# Nanobody mutations against a DUF1284 domain-containing protein

Target, an archaeal DUF1284 domain-containing protein: MRIRAHHLLCIQGFQGYGYSDVFIKHMATVIAQLHMNPEITITDSLDEICGACPHNDGQRCIKCGESVVRIDHTVLEMIHTSQGSSWHASDAIELTRSRFATMEDVNRVCGTCQWRKQCAFYMGIKKREEKEREKGS

Starting nanobody, numbered sequentially along the chain: QVQLVESGGGLVQPGGSLRLSCAASRSSISDYDVGWYRQAPGKERESVASHINDRIIVYADSVKGRFTISRDNAKNTVYLQMNSLKPEDTAVYYCTTLRLRPYSYSWGQGTQVTVSS

Co-folded model of the target and the binder:
């Protein structure tokens, strides 16, 4: 299965919110396939999730003036791999978990995402850092 | 790790119905996505139905309108209601759980469903 690099983070934060019902169903379909621990190809181009996105212009998804391809390349750099690489889903997801551990890390990719408040990935890291700051105070 | 045990499989005639149950233990399924997979002889495993985060349900096209997934978090149990069964539904059916953070998944041992005259 093909997953664009920044969607590796989005699938982890998905709570059933998105641009449309069709988009939500596409996201849920991808997540359902992960029970198999499939081999995935990490891409910097459109994937199945993008096909239902209202911001897809046929070549790229642009939202709020940012190129999602640039965000994909940031993810690829942070997990030390290249476009077109193949991974078992468990290994790719574990790598993102280890490389996106702080708000500084996650804000490099998700800092302007409109879904941050509904995203369990983003909010999970944010809440963990807030608790650590309170304990250290 | 969630431990999963399926039941309710068996032999049924075409057009018949079966209800599969999946009892979970060692952890609550409320923190997990749950699903049903099947594997027919000589075929790859395929997703049949998934219940994502208690909100979203997804079915394979081949079973949509005939199969219904449900979950009862209080009983720690997942169900698959199978109606209008066809010979091509013959497979071993597996109950599954998935959580992505941290990545954790479990599969049951499977239950055989056979649809034949």
């Amino acid at each position: 299965m093909r997953i664009r690099a920044h969607h590796l983070l989005c699938i982890q934060g998905f709570q059933g919110y998105g641009y449309s019902d069709v988009f939500i169903k596409h996201m849920a379909t991808v997540i359902a396939q992960l029970h198999m621990n499939p081999e995935i190809t990490i891409t910097d181009s459109l994937d199945e999730i993008c096909g239902a996105c209202p911001h897809n212009d046929g070549q790229r998804c642009i939202k709020c003036g940012e190129s999602v391809v640039r965000i994909d390349h940031t993810v690829l750099e942070m997990i030390h791999t290249s476009q077109g690489s193949s991974w078992h889903a468990s290994d790719a997801i574990e790598l993102t978990r280890s490389r996106f551990a702080t708000m500084e890390d996650v804000n490099r990719v998700c800092g302007t995402c409109q879904w941050r408040k509904q995203c369990a990935f983003y909010m999970g890291i944010k809440k963990r850092e807030e608790k650590e700051r309170e304990k250290g105070s | 790790q969630v431990q999963l045990v399926e039941s309710g499989g068996g032999l049924v005639q075409p057009g018949g119905s079966l209800r599969l149950s999946c009892a979970a233990s060692r952890s609550s399924i409320s923190d997990y996505d749950v699903g049903w997979y099947r594997q027919a002889p000589g075929k790859e495993r395929e997703s049949v139905a998934s219940h994502i985060n208690d909100r979203i349900i997804v079915y394979a096209d081949s079973v949509k309108g005939r199969f219904t997934i449900s979950r009862d978090n209080a009983k720690n149990t997942v169900y698959l209601q199978m109606n209008s069964l066809k010979p091509e539904d013959t497979a071993v059916y597996y109950c599954t759980t998935l959580r992505l953070r941290p990545y954790s998944y479990s599969w049951g041992q499977g239950t055989q469903v056979t649809v034949s005259s």

All structures and effects on binding were computed, not measured.

## R101Y

Following R101Y, the binder was predicted to bind about as tightly as the starting design, which remained the running best. In CDR3, Arg101 had rested against the target's Gln12 and Phe121, near the like-charged Arg128. Tyrosine lay against target Arg97 instead, and binder Leu100 lost touch with Gln12. Relief of charge repulsion may have offset the lost packing.

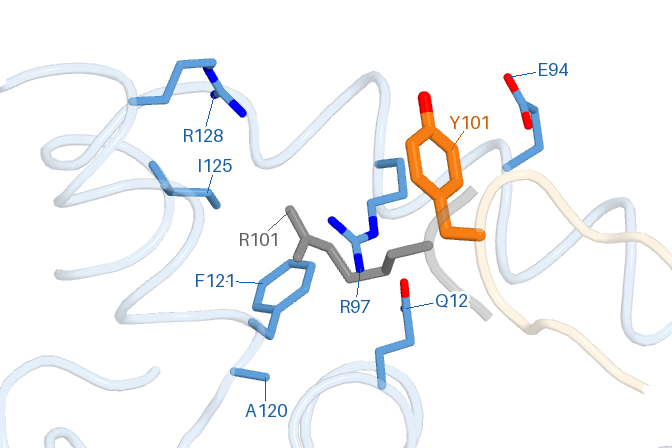
R101Y near target Gln12, Arg97, Phe121 and Arg128, with the old side chain gray, the new one orange and target residues blue. Dashes in these pictures mark polar contacts in a single prediction; a bond that most other predictions lack is treated as absent in the text.

## I52Y, L100M and Y105F

With I52Y, L100M and Y105F together, predicted binding fell sharply, and the variant was set aside. Ile52 in CDR2 had contacted the target's Ala28 and Ile31, while in CDR3 Leu100 had met Ile11, Gln12 and Leu34, and Tyr105 had met Asn37. The variant had no reliable placement on the target. Tyrosine may have crowded the helix at Ala28, but no mutation could be singled out.

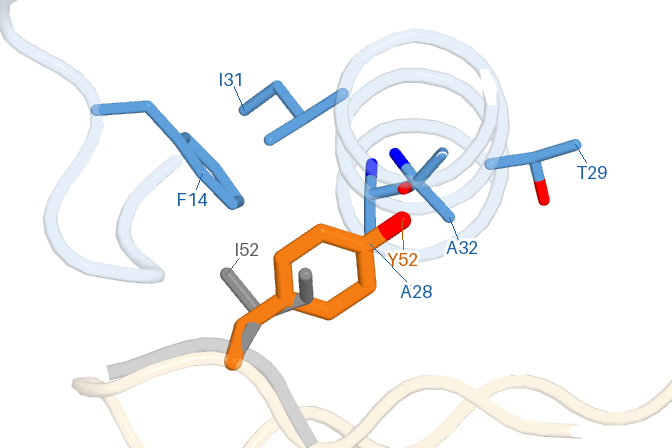
I52Y, laid onto the earlier design's pose, near target Ala28, Ile31 and Ala32.

## I52L

Applied alone, I52L was predicted to be detrimental to binding, so Ile52 stayed. Leucine touched the same target residues, Ala28 and Ile31, leaving the loss unexplained by contacts. Isoleucine's branching close to the backbone may have suited this surface better.

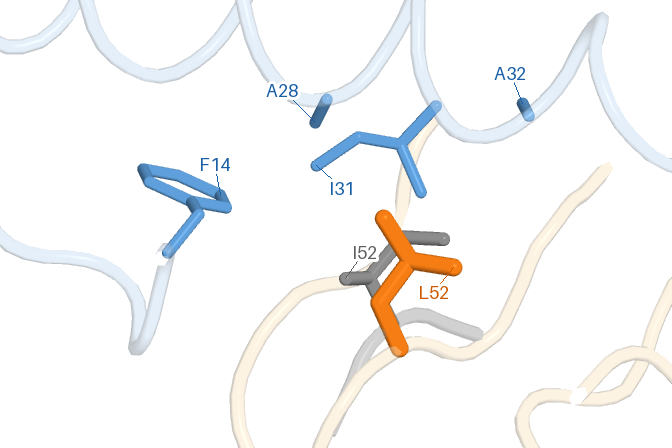
I52L beside target Phe14, Ala28, Ile31 and Ala32.

## I52D

The computed consequence of I52D for complex formation was a large loss, and it was dropped. No dependable pose emerged. Aspartate would have put a charge against the target's nonpolar Ala28 and Ile31, probably shedding water with nothing to compensate.

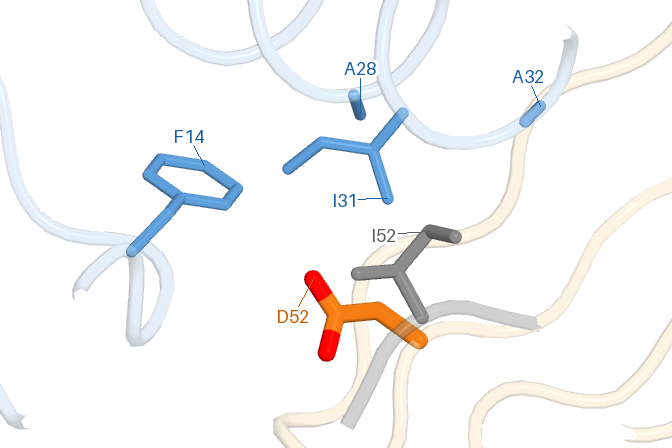
I52D, laid onto the earlier design's pose, near target Phe14, Ala28 and Ile31.

## R101K

R101K tended to worsen predicted binding and was not kept. Like tyrosine, lysine left the target's Gln12 and Phe121 for Arg97, so that shift alone could not explain the loss. Unlike tyrosine, it brought a positive charge to that arginine and offered no broad, flat group for packing.

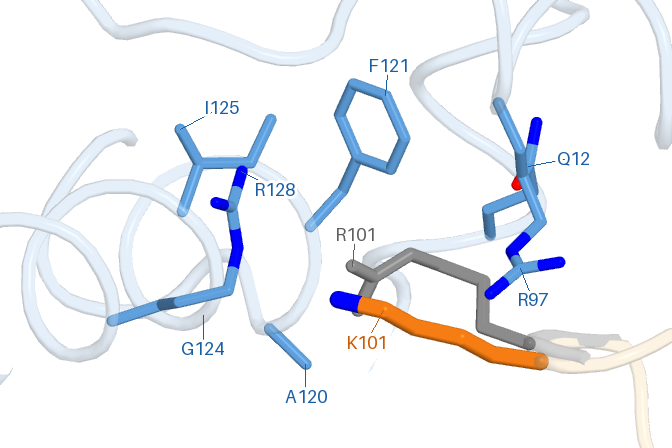
R101K among target Gln12, Arg97, Phe121 and Arg128.

## I56V

The I56V variant was a tighter predicted binder and became the running best. Ile56 in CDR2 had touched the target's Gly16 and Ile24. Valine kept these and also reached Phe14 and Ala28. Being one methyl group smaller, it plausibly let CDR2 settle closer between the target's loop and helix.

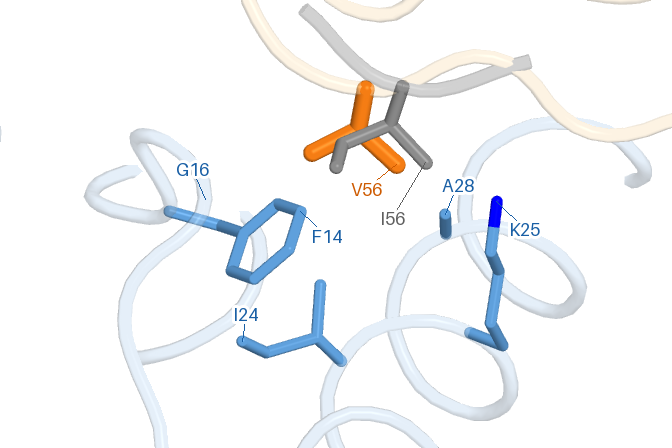
I56V near target Phe14, Gly16, Ile24 and Ala28.

## R55N, L100Y and R101N

Following R55N, L100Y and R101N, the binder was expected to bind far less tightly than the running best, and none was retained. In CDR2, Asn55 kept arginine's hydrogen bond to the target's Gln15 backbone but lost Gly16 and Tyr17. Tyr100 gave up target Ile11 and Leu34 for Ile93 and a backbone hydrogen bond to Arg97. Asn101 also bonded to Arg97, leaving Gln12 and Phe121.

At target His35, binder Asp33 replaced Thr96 as the hydrogen-bond partner. The new polar contacts apparently failed to repay the lost packing, though the mutations' shares were unresolved.

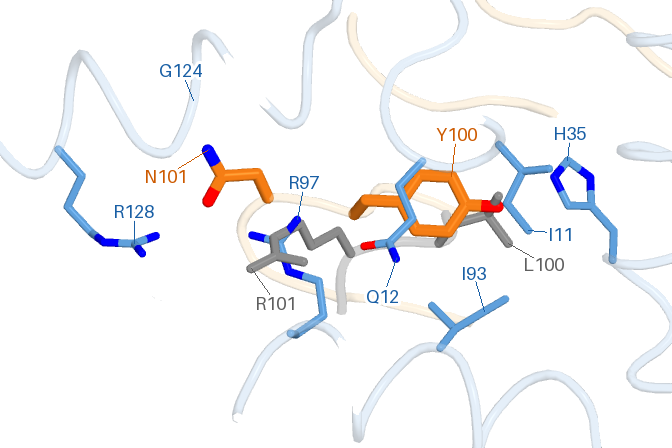
L100Y and R101N near target Ile11, Gln12, Ile93 and Arg97.

## D33I, V58L and Y105R

With D33I, V58L and Y105R, predicted binding went up, and all were carried into the new running best. Ile33 in CDR1, like aspartate, only grazed the target's Ile31 and His35. The longer Leu58 in CDR2 kept target Ala28 and reached Thr29. Arg105 stayed against target Asn37 and added a hydrogen bond to the His35 backbone.

Binder Ile52 also shifted from Ile31 to Ala32, and Arg55 lost its hydrogen bond to Tyr17. Wider helix coverage, the new bond or removal of a charge could each have helped.

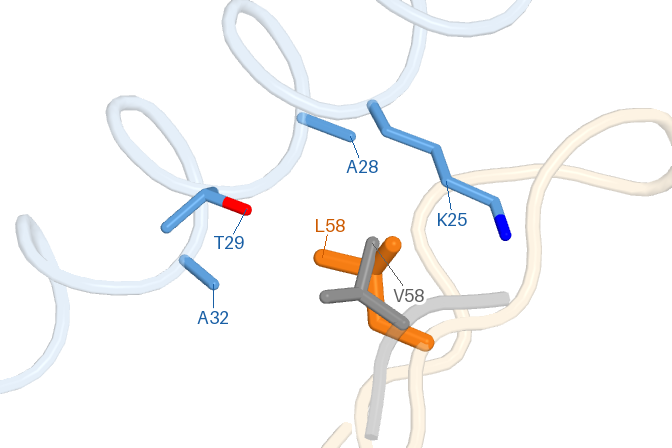
V58L beside target Lys25, Ala28, Thr29 and Ala32.

## V56I

Applied to this running best, V56I was predicted to be detrimental, so Val56 stayed. Valine now rested on the target's Phe14, whereas isoleucine returned to Gly16 and Ile24. Binder Leu58 lost Thr29, although Asn53 gained a hydrogen bond to the Gln15 backbone. Valine had thus been favored in both backgrounds, suggesting limited room here.

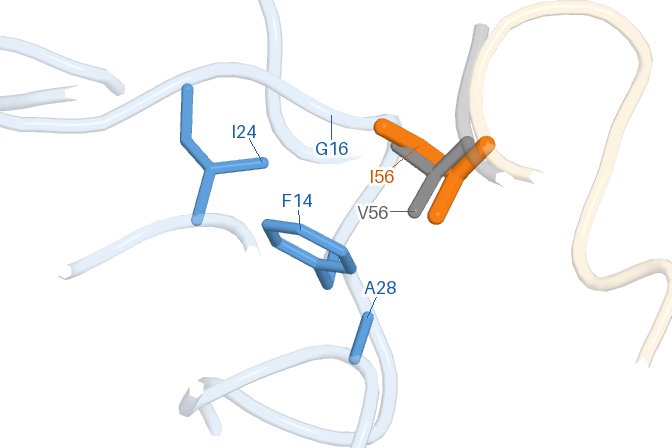
V56I near target Phe14, Gly16, Ile24 and Ala28.

## T97R, L98T and R101W

The modelled consequence of T97R, L98T and R101W was a large loss of binding, and they were discarded. The binder's Thr97 had skimmed target His35, while its replacement made no lasting contact. Thr98 kept His35 but lost leucine's contact with Leu34. Trp101 lay on target Ile93 and Arg97, giving up Phe121 and hydrogen bonds to Gln12 and the Phe100 backbone.

In the binder's framework, Tyr37 lost its hydrogen bond to the target's Ala32 backbone, and Arg45 left Met36. The disturbance therefore seemed to spread beyond CDR3, with no single mutation isolated.

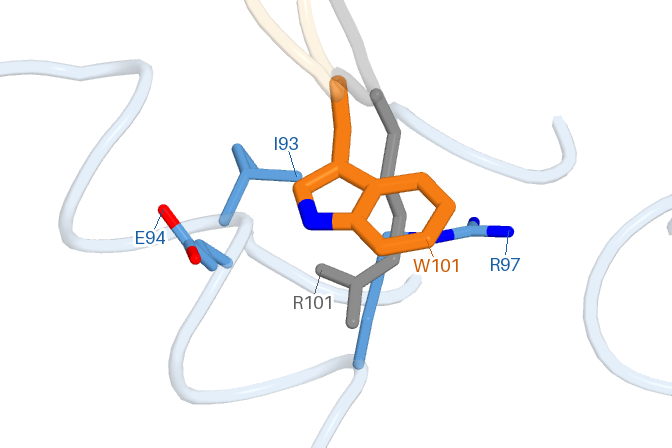
R101W, with the old binder laid onto the new pose, near target Ile93, Glu94 and Arg97.

## Y103N

Y103N greatly worsened predicted binding and was rejected. Tyr103 in CDR3 had hydrogen-bonded to the target's Leu34 backbone while lying against Asn37, Ser90 and Ile93. With asparagine, the binder could not be placed with confidence. The shorter side chain probably could supply neither the ring's packing surface nor the hydroxyl's reach.

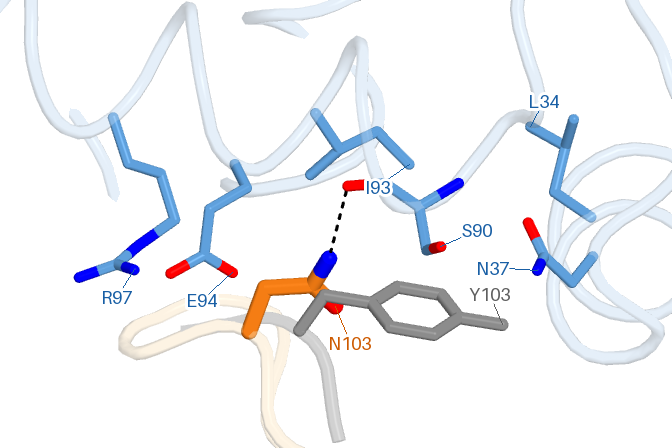
Y103N near target Leu34, Asn37, Ser90 and Ile93.

## G35R, T96L and Y103Q

The variant carrying G35R, T96L and Y103Q was a far looser predicted binder than the running best and was not pursued. Its pose was uncertain. Gly35 in CDR1 had brushed the target's His35, where arginine might have clashed. Leu96 could not reproduce threonine's side-chain hydrogen bond to that histidine, and Gln103 lacked tyrosine's ring. The last change alone might have sufficed, judging by Y103N.

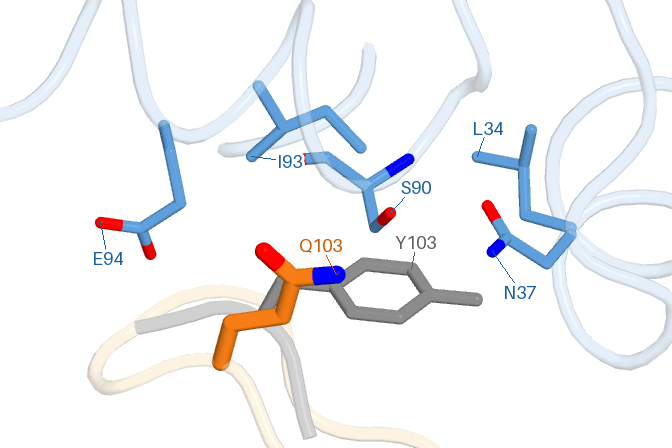
Y103Q, laid onto the earlier design's pose, near target Leu34, Asn37, Ser90 and Ile93.

## R55G

Following R55G, the binder was predicted to bind less tightly, so Arg55 stayed. Arginine had lain along the target's Gly16 and Tyr17. Glycine made no stable contact, and the binder adopted a different pose. Both the missing side chain and a more flexible CDR2 could have contributed.

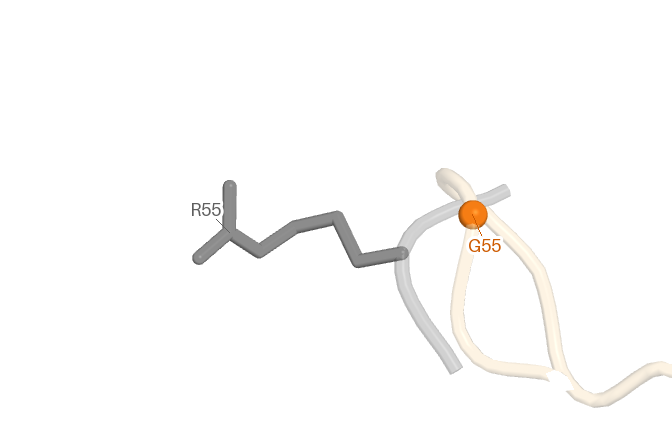
R55G, with the old binder laid onto the new pose and no target residue close enough to be drawn.

## S50D

With S50D, predicted binding stayed about the same, and the running best kept Ser50. This CDR2 serine had only just reached the target's Ala32, whereas aspartate pressed against it. The added contact may have been offset by the cost of a charge beside a methyl group.

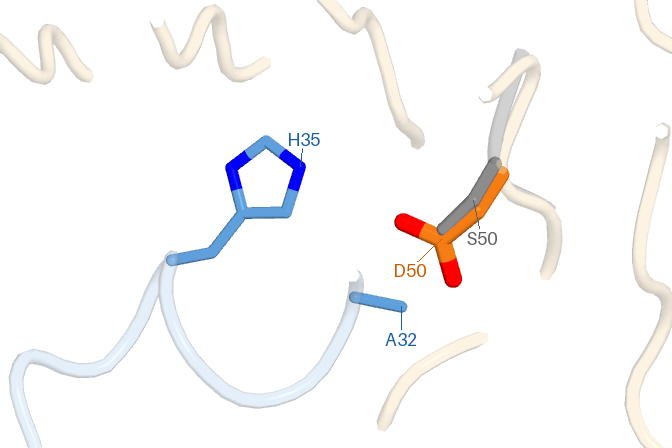
S50D near target Ala32 and His35.

## R105K

R105K was predicted to be roughly neutral for binding and was not adopted. Lysine lost arginine's hydrogen bond to the target's His35 backbone and only lightly touched His35, Met36 and Asn37. Binder Arg101 also lost its bond to the target's Phe100 backbone. Neither bond therefore appeared essential.

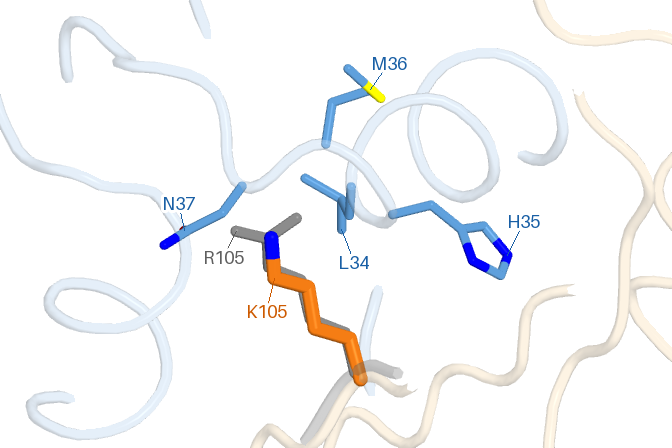
R105K beside target Leu34, His35, Met36 and Asn37.

## V56I, L58V and R105Y

The computed consequence of V56I, L58V and R105Y was a loss, leaving the running best unchanged. Ile56 touched the target's Phe14 and Gly16, Val58 no longer reached Thr29, and Tyr105 kept Asn37 without the bond to His35. Binder Ile52 moved from Phe14 and Ala32 back to Ile31.

Only Ile33 now differed from the start, and it did not preserve the full gain. Because V56I had been unfavorable alone, the contributions of Leu58 and Arg105 remained unresolved.

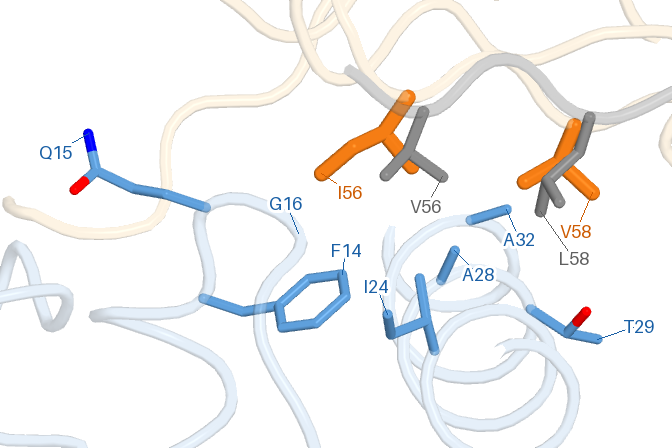
V56I and L58V near target Phe14, Gly16, Ala28 and Thr29.

## The final design

The best design carried D33I, I56V, V58L and Y105R. It was predicted to bind far better than the start, with a moderately confident interface.

Final sequence: QVQLVESGGGLVQPGGSLRLSCAASRSSISDYIVGWYRQAPGKERESVASHINDRVILYADSVKGRFTISRDNAKNTVYLQMNSLKPEDTAVYYCTTLRLRPYSRSWGQGTQVTVSS

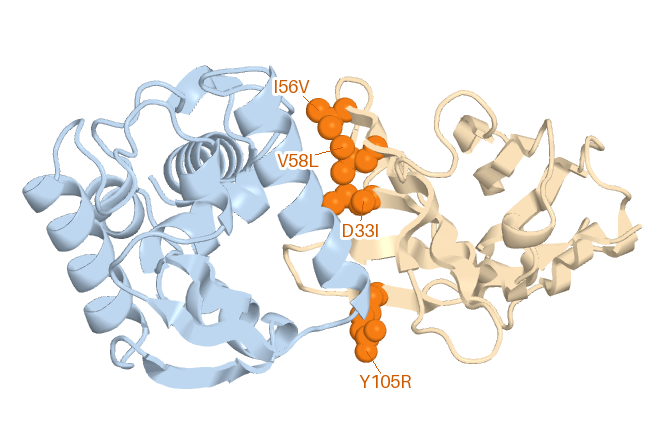
The whole final complex, with the target pale blue, the binder pale orange and side chains that differ from the start as orange spheres.

## What the target wants from a binder

The predictions favored closely fitted aliphatic side chains over the target's Phe14 and the helix from Ala28 to Ala32. Binder position 52 preferred isoleucine to leucine or aspartate, and position 56 preferred valine to isoleucine. Leu58 extended this patch, though it helped only as part of a set with Ile33 and Arg105. On the target's Gly16 and Tyr17, Arg55 was favored over glycine.

The target's Leu34 to Asn37 formed the hub of the modelled interface. It was held by binder Tyr37, Arg45 and Trp107 in the framework, the hydrogen-bonding Thr96, the nonpolar Leu98 and Leu100, and the aromatic Tyr103. Every variant that changed position 96, 98, 100 or 103 fared far worse, although only Tyr103 was tested alone.

There was more latitude at binder position 50 (serine or aspartate), 101 (arginine or tyrosine) and 105 (arginine or lysine). The predictions argued against a charge at 52, extra bulk at 56, lysine at 101 and trading the ring at 103 for a small polar group.